# Tuning a minibinder against a STAS/SEC14 domain-containing protein

The target is a STAS/SEC14 domain-containing protein from Pontibacter korlensis.

Target sequence: MLPSETTLSYHLDLARRTIFSGWRSQTESEAYRGGMLQVADLISKNHIEYWLYNASKFTAPDLSDQAWTLEVLGPLLAETELKKIAVLVPEDVFLQAVAEGVRSKAENIFYGKIIMENFLDQQSAEDWLLSGS

Starting binder: DEDEEVFELELPNGRIIPVTKKEAKKFLRKFLEYASRNAVEPVFFDAFDLSNPADLEELLSIDFKKEYYYYDYYDYNLKEMAKSLIRSLLKQ

Here is the predicted structure of the unmutated complex.
């Protein structure tokens, strides 16, 4: 069963072709994958170019979910109009290391089509995301 | 004090960040838990005292190779980061 909207929180700013997403609570694997697929669908259908993903309260997904993200979700996103992803990461050093690993591997999938950067601060993420390319 | 000592930790992108001894031990506990959750070979991190040099030496000897070769590729160099921190703690 795909996860419900109760775990994923998002809002769209269509004038700026931007989606903001995050999680209402700590999310299990099934809900994570379902929520991320929902975001990808929203990005595609609404011609979203900018995604601010708030993972600041999220623990690291299992390695299988990280692999799924890079190998399944990544290519789906590469088929959309998405240009930039700003990720709000946890302050925890271990979780920052995991997030940087994901960002580094995503470069191998996006080949410059989508630029992904990690941030500790909401304002910095928004400034970077919406400054244009 | 542990909170006042600073080690350098190299992230997967080559950036170097400062970490305290307390943060290094916290990283190691999370790494061991993470490795245990993602491994078919048991790693019993509860038995290790991160303030005990003998336990730290034993952790350095552990081969964290996993049946999940695919997931090992995605470990983002976490094993090497953990070993770097253990070596730093042993130099105290």
């Amino acid at each position: 069963m795909l996860p419900s909207e109760t775990t994923l929180s998002y809002h769209l700013d269509l004038a700026r072709r931007t989606i903001f997403s995050g999680w209402r609570s700590q999310t299990e694997s099934e809900a994570y994958r379902g929520g991320m697929l929902q975001v990808a669908d929203l990005i595609s259908k609404n011609h979203i170019e900018y995604w601010l993903y708030n993972a600041s309260k999220f623990t690291a997904p299992d390695l299988s979910d990280q692999a799924w993200t890079l190998e399944v979700l990544g290519p789906l996103l590469a088929e959309t109009e998405l240009k930039k992803i700003a990720v709000l990461v946890p302050e925890d050093v271990f979780l920052q290391a995991v997030a940087e690993g994901v960002r580094s591997k995503a470069e191998n999938i996006f080949y410059g089509k989508i630029i992904m950067e990690n941030f500790l601060d909401q304002q910095s993420a928004e400034d970077w995301l919406l400054s244009g390319s | 004090d542990e909170d006042e000592e600073v080690f350098e930790l190299e992230l997967p992108n080559g950036r170097i960040i400062p970490v305290t001894k307390k943060e290094a031990k916290k990283f190691l506990r999370k790494f061991l838990e993470y490795a245990s959750r993602n491994a078919v070979e048991p790693v019993f991190f509860d038995a290790f005292d991160l303030s005990n040099p003998a336990d730290l030496e034993e952790l350095l000897s552990i081969d964290f190779k996993k049946e999940y070769y695919y997931y090992d590729y995605y470990d983002y160099n976490l094993k090497e980061m953990a070993k770097s921190l253990i070596r730093s703690l042993l130099k105290q």

Every structure and every effect on binding described here comes from computation, not from an experiment.

## Step 1

In the starting binder, Leu11 rests on target Ala97, Asn13 hydrogen-bonds to target Glu100, and Tyr34 lies against target Leu63 and Phe94 while bonding to Gln66. True or false: changing Leu11 to Phe, Asn13 to Ser and Tyr34 to Phe alters binding very little.

False; predicted binding improves, and this becomes the running best. Phe11 spreads from the binder's first strand across target Val93, Gln96, Ala97 and Glu100, and Ser13 still bonds to that glutamate. Phe34 gives up its hydrogen bond but adds target Ala60. Broader nonpolar contact may explain the gain.

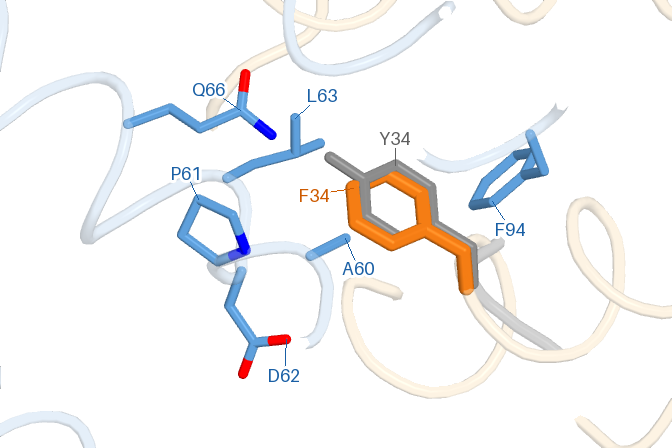
Tyr34 to Phe, with the old side chain gray, the new one orange, and target residues including Leu63, Gln66 and Phe94 blue. Here and below, any dashes link polar atoms that lie close in one sampled model; the text follows the consensus of the predictions, so the two can differ.

## Step 2

Binder Leu9 grazes target Val93, while Lys30 touches target Phe94 and forms a salt bridge with Asp92. Binder Glu67 and Glu80 make no lasting contact. Would Leu9 to Val, Lys30 to Ser, Glu67 to Leu and Glu80 to Asp tighten or loosen the grip?

Tighten it, the prediction says, so all four carry forward. Val9 settles onto target Val93, Ser30 stays against target Phe94, and binder Lys26 takes over the salt bridge. Shorter side chains may fit this hydrophobic patch better. The other two positions stay out of contact.

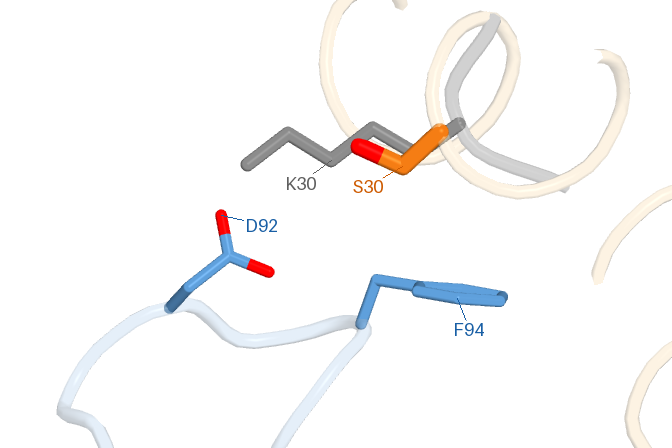
Lys30 to Ser beside target Asp92 and Phe94.

## Step 3

Binder Arg15 hydrogen-bonds to target Gln96, Ser30 and Phe31 meet target Phe94, and Tyr71 covers target Leu63, Ser64 and Ala67. Do Arg15 to Met, Ser30 to Val, Phe31 to Met and Tyr71 to Leu make a stronger binder?

No, it is predicted to be far weaker. The variant cannot be placed reliably on the target, so contacts offer no explanation.

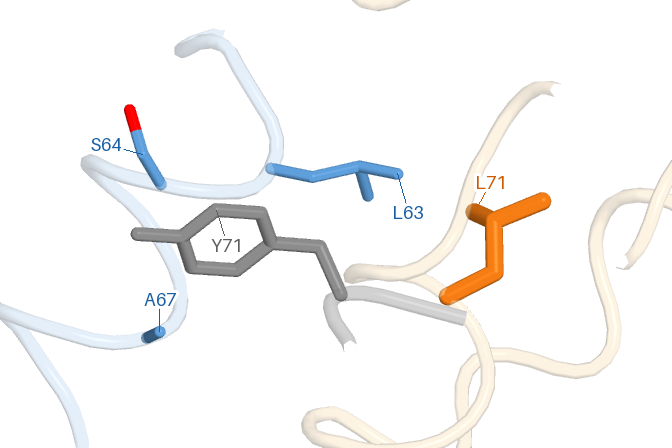
Tyr71 to Leu, overlaid on the earlier design's pose, with target Leu63, Ser64 and Ala67.

## Step 4

Binder Phe11 lies over target Ala97 and its neighbors, and Ser30 meets target Phe94. In a binder loop, Tyr73 and Tyr76 touch target Lys105, the latter also bonding to target Ser104. Is binding preserved with Phe11 to Ile, Ser30 to Tyr, Tyr73 to Glu and Tyr76 to Ile?

No, predicted binding falls sharply, and no trustworthy complex emerges. Lost rings or crowding at position 30 could be responsible.

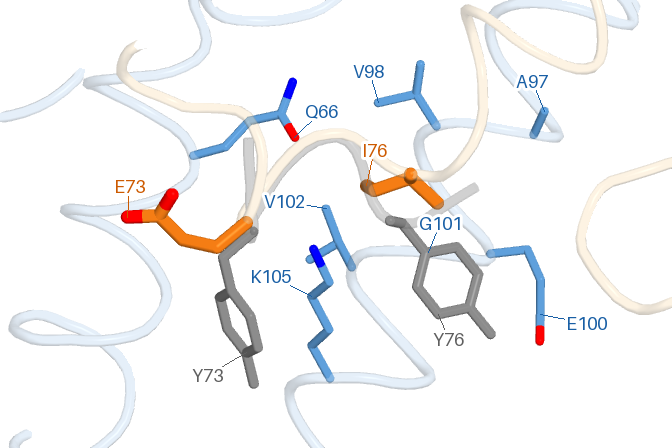
Tyr76 to Ile and Tyr73 to Glu near target Gly101, Val102 and Lys105.

## Step 5

Phe27, on the binder's first helix, nestles against target Val93, Phe94 and Ala97. Binder Tyr73 holds target Lys105, and Tyr74 lies on target Ala67 and Leu70 while hydrogen-bonding to Glu71. Is binding better after Phe27 to Trp, Tyr73 to Thr and Tyr74 to Ala, or not?

It is not; the computed result is much worse. Trp27 keeps only target Val93, and both new loop residues merely skim the surface. Tryptophan may be too bulky for its site, and alanine too short.

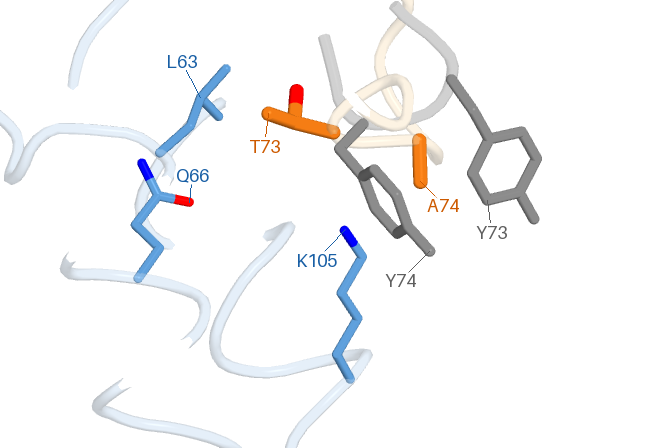
Tyr74 to Ala and Tyr73 to Thr, with the old binder overlaid on the new pose, near target Leu63, Gln66 and Lys105.

## Step 6

Binder Ser13 brushes target Glu100, Arg37 pairs with target Asp62, and Tyr74 spans target Ala67, Leu70 and Glu71. True or false: compared with the running best, Ser13 to Ile, Arg37 to Tyr and Tyr74 to Arg change binding very little.

False; predicted binding deteriorates badly. There is no dependable structure to inspect, but removing a salt bridge and a well-seated ring together is a plausible cause.

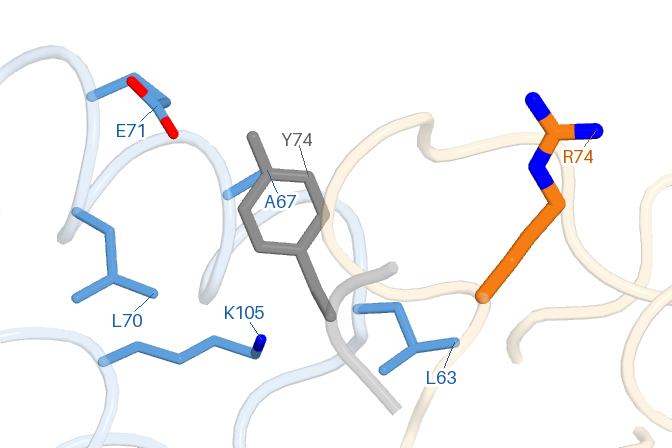
Tyr74 to Arg, overlaid on the earlier design's pose, with target Ala67, Leu70 and Glu71.

## Step 7

Binder Phe11 covers target Ala97, Phe34 and Asn38 meet target Leu63, and Tyr73 touches target Lys105. Would Phe11 to Ser, Phe34 to Tyr, Asn38 to Ala and Tyr73 to Trp tighten or loosen the grip?

Loosen it, as modelled. Ser11 and Tyr34 hydrogen-bond to target Glu100 and Gln66 respectively, and Trp73 reaches target Glu71. Ala38 loses asparagine's bond to the backbone of target Leu63. The new polar contacts apparently cannot repay that loss and the missing ring at position 11.

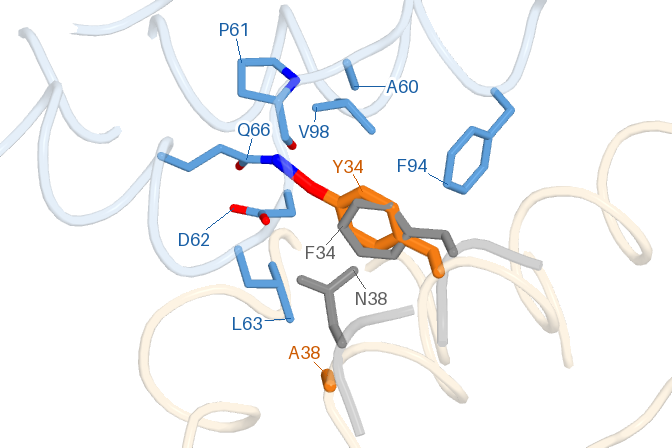
Phe34 to Tyr and Asn38 to Ala around target Leu63, Gln66 and Phe94.

## Step 8

Binder Ser13 sits near target Glu100, Arg37 pairs with target Asp62, and Asn38 bonds to the backbone of target Leu63. Is a variant with Ser13 to Lys, Arg37 to Phe and Asn38 to Thr a stronger binder?

No, it is expected to be much weaker. The salt bridge and backbone bond both vanish, although Thr38 still touches target Leu63. Lys13 also lands close to target Arg103, where the positive charges probably repel.

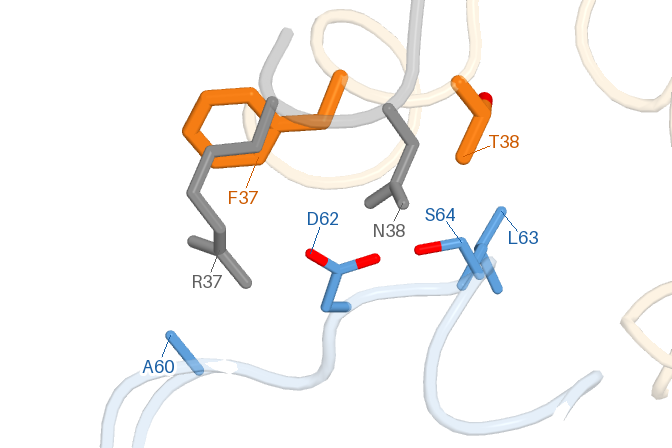
Asn38 to Thr and Arg37 to Phe beside target Asp62 and Leu63.

## Step 9

Binder Phe11 rests on target Gln96, Ala97 and Glu100, Phe34 on target Ala60, Leu63 and Phe94, and Tyr73 on target Lys105. Does binding survive Phe11 to His, Phe34 to Asn and Tyr73 to Pro intact?

No, it is greatly reduced in the prediction, and the binder shifts position. His11 bonds to the backbone of target Ala97, but Asn34 hardly reaches target Phe94 and Pro73 disengages. A small polar amide seems a poor match for the hydrophobic site around position 34.

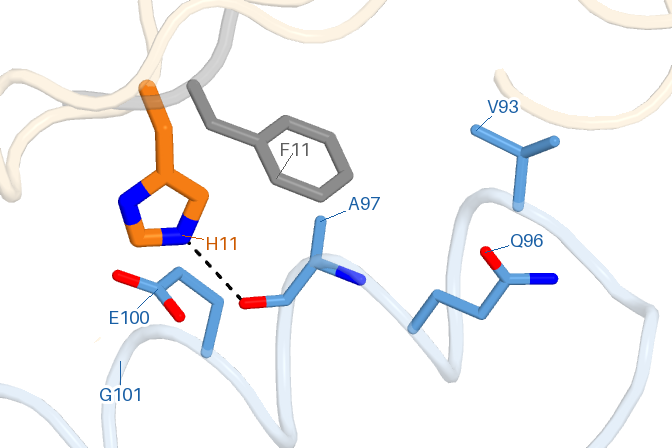
Phe11 to His against target Gln96, Ala97 and Glu100.

## Step 10

Binder Phe11 sits over target Ala97, Phe31 against target Phe94, and Tyr71 across target Leu63, Ser64 and Ala67. Is binding better after Phe11 to Asn, Phe31 to Leu and Tyr71 to Asp, or not?

No, it is predicted to be worse. Leu31 keeps its contact, but Asn11 only grazes target Glu100 and Asp71 finds no steady partner. Binder Val9 and Ile17 also leave target Val93, so thinner hydrophobic packing is the likely cost.

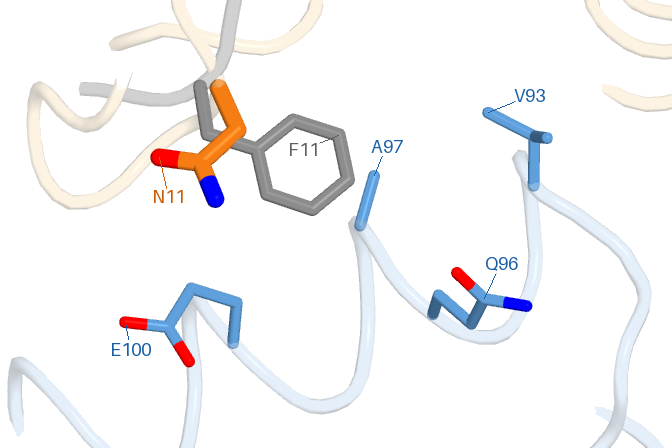
Phe11 to Asn with target Val93, Gln96, Ala97 and Glu100.

## Step 11

Binder Pro12 has no stable contact, Tyr71 covers target Leu63, Ser64 and Ala67, and Tyr76 touches target Gly101 and Lys105 while bonding to Ser104. True or false: Pro12 to Ala, Tyr71 to Leu and Tyr76 to Ser change binding very little.

False; computed binding improves, giving a new running best. Ala12 brushes target Gly101 and Ser104, Leu71 holds target Leu63 and Ser64, and Ser76 rests on target Gly101. The contacts mostly shrink, so they do not explain the gain. Leu71 also appears in step 3, a reminder that a group's result is no verdict on each member.

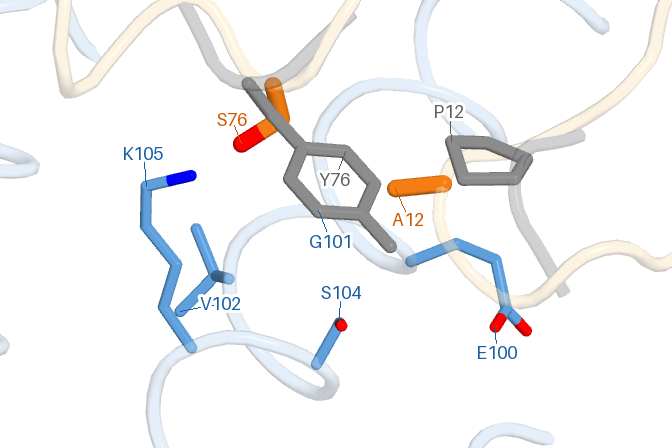
Tyr76 to Ser and Pro12 to Ala near target Gly101, Ser104 and Lys105.

## Step 12

Binder Lys26 pairs with target Asp92, and Tyr68, on the binder's third helix, leans on target Leu63. Binder Asn77 has no regular partner. Would Lys26 to Arg, Tyr68 to Leu and Asn77 to Asp tighten or loosen the grip?

Loosen it, by the prediction. Arg26 keeps the salt bridge, but neither Leu68 nor Asp77 engages. Binder Leu71 slips off target Leu63 and binder Tyr74 loses its bond to target Glu71, suggesting a disturbed loop.

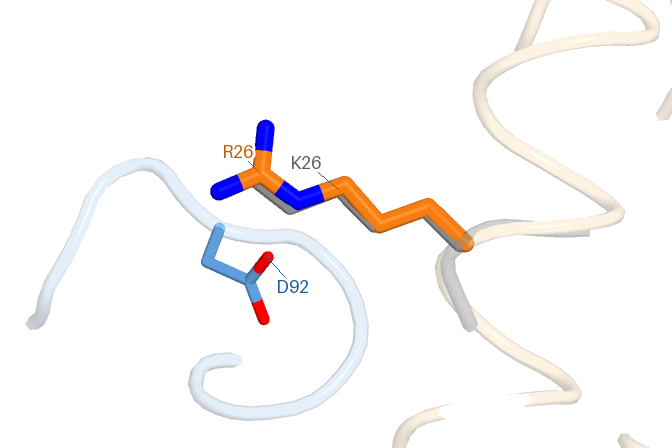
Lys26 to Arg opposite target Asp92.

## Step 13

Binder Glu23 and Lys66 make no sustained contact, while Tyr68 touches target Leu63. Do Glu23 to Gln, Lys66 to Glu and Tyr68 to Leu give a stronger binder?

No, a weaker one is predicted. Gln23 and Leu68 only brush target Val93 and Leu63 respectively, and binder Arg37 loses its salt bridge. Leucine may lack the reach of the tyrosine ring, though the charge reversal at position 66 could also matter.

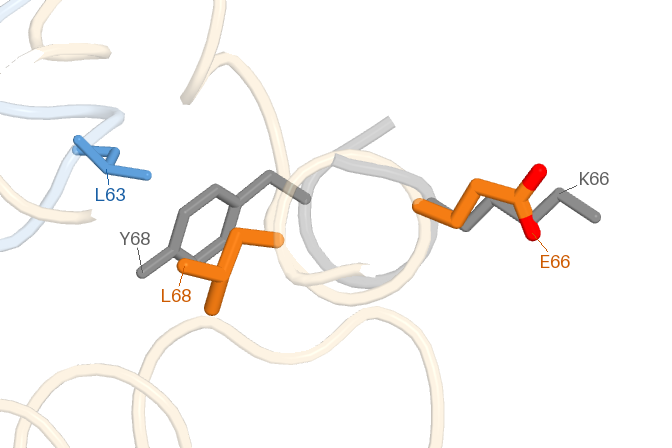
Tyr68 to Leu and Lys66 to Glu with target Leu63.

## Step 14

Binder Phe11 spans target Val93, Gln96, Ala97 and Glu100, Leu71 meets target Leu63 and Ser64, and Met81 touches target Ala97. Is binding preserved with Phe11 to Met, Leu71 to Trp and Met81 to Leu?

No, modelled binding is reduced. Met11 misses target Val93, Trp71 misses target Ser64, and Leu81 falls out of contact. All three remain hydrophobic, so shape appears to matter too.

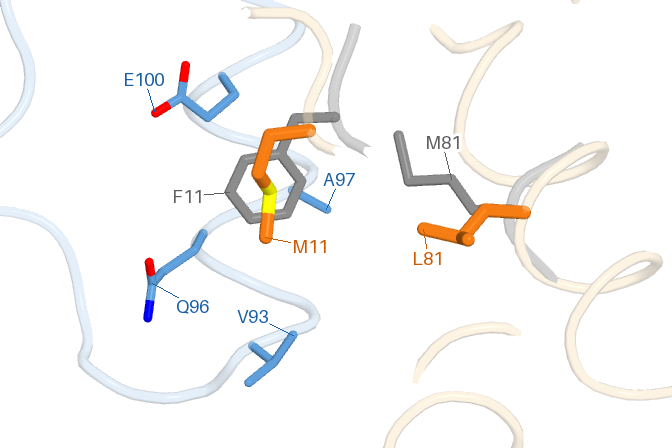
Phe11 to Met and Met81 to Leu near target Val93, Ala97 and Glu100.

## Step 15

Binder Phe27 sits among target Val93, Phe94 and Ala97, Arg37 pairs with target Asp62, and Leu71 meets target Leu63 and Ser64. Is binding better after Phe27 to Leu, Arg37 to Ala and Leu71 to Val, or not?

It is predicted to be far worse, with no convincing bound arrangement. All three side chains shrink, which could strip away packing along with the charge pair.

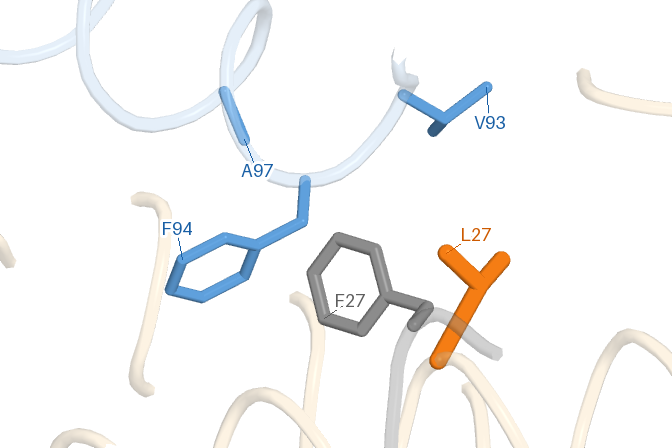
Phe27 to Leu with target Val93, Phe94 and Ala97.

## Step 16

Binder Asp1 and Lys83 have no steady hold on the target, whereas Tyr68 touches its Leu63. True or false: Asp1 to Asn, Tyr68 to Leu and Lys83 to Ile change binding very little.

False; predicted binding deteriorates. None of the new residues engages, and the nearby loop's contacts rearrange, with binder Tyr73 releasing target Lys105. Three weaker variants now share Leu68, which implicates it, although it is never tested alone.

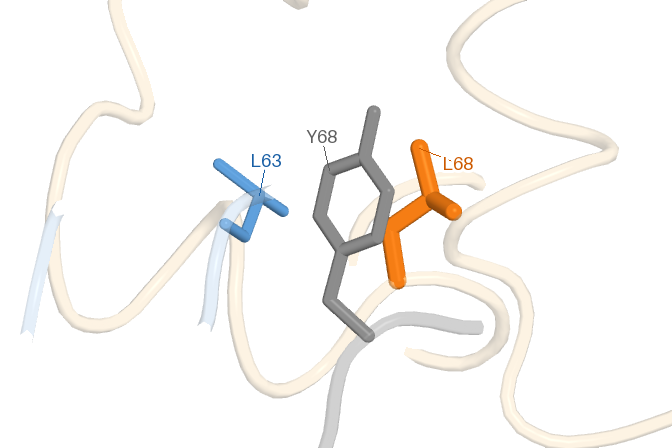
Tyr68 to Leu beside target Leu63.

## Step 17

Binder Phe11 stretches from target Val93 to Glu100, Asn38 bonds to the backbone of target Leu63, and Tyr74 lies on target Ala67 and Leu70 while bonding to Glu71. Would Phe11 to Ala, Asn38 to Tyr and Tyr74 to Phe tighten or loosen the grip?

Loosen it greatly, as computed. Tyr38 keeps the backbone bond, but Ala11 retains only target Glu100. Phe74, lacking a hydroxyl, leaves target Leu70 and Glu71, though it gains a backbone bond to target Lys105. Both the missing ring and the missing hydroxyl probably contribute.

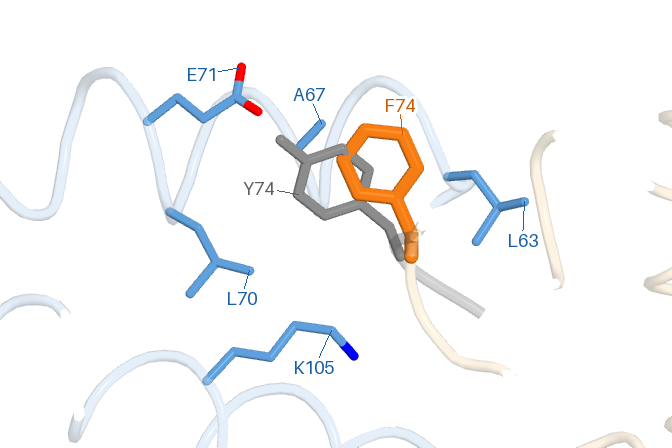
Tyr74 to Phe among target Ala67, Leu70, Glu71 and Lys105.

## What this target wants from a binder

The overall best is the step 11 design, which combines the substitutions from steps 1, 2 and 11. It is predicted to bind far better than the start, with a confidently modelled interface.

Final binder: DEDEEVFEVEFASGRIIPVTKKEAKKFLRSFLEFASRNAVEPVFFDAFDLSNPADLEELLSIDFKKLYYYLDYYDSNLKDMAKSLIRSLLKQ

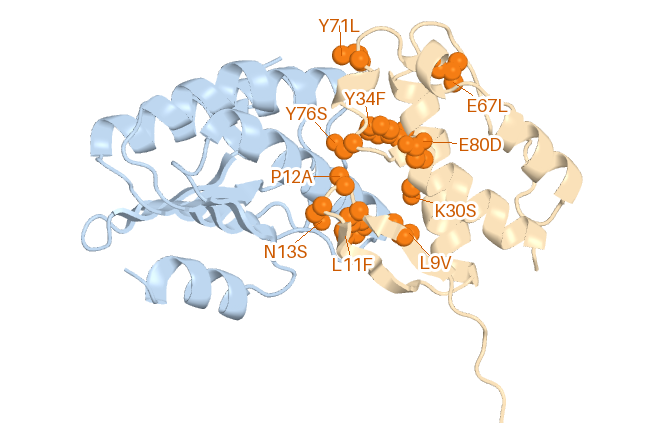
The final complex, with the target pale blue, the binder pale orange, and side chains that differ from the start as orange spheres.

The predictions favor close hydrophobic cover of target Val93, Phe94 and Ala97. The binder supplies it with phenylalanines at 11, 27, 31 and 34, supported by Val9, Val19, Leu78 and Met81. A second patch, around target Leu63, takes binder Phe34, Tyr68 and Leu71.

They also favor specific polar partners. Binder Lys26 and Arg37 offer positive charges to target Asp92 and Asp62, and binder Asn38 bonds to the backbone of target Leu63. In the binder's loop, Tyr73 lies against target Lys105 and Tyr74 presents its hydroxyl to target Glu71. Small residues suffice at binder positions 12, 13, 30 and 76.

Because substitutions always come in groups, advice on any one position is an inference. Still, every variant replacing binder Phe27, Arg37 or Tyr74 is predicted to be far worse, and every one replacing Phe11, Phe31, Phe34, Asn38, Tyr68 or Tyr73 also loses ground. The predictions argue against trading those phenylalanines for polar groups, assuming that any hydrophobic side chain will do, or placing a positive charge beside target Arg103.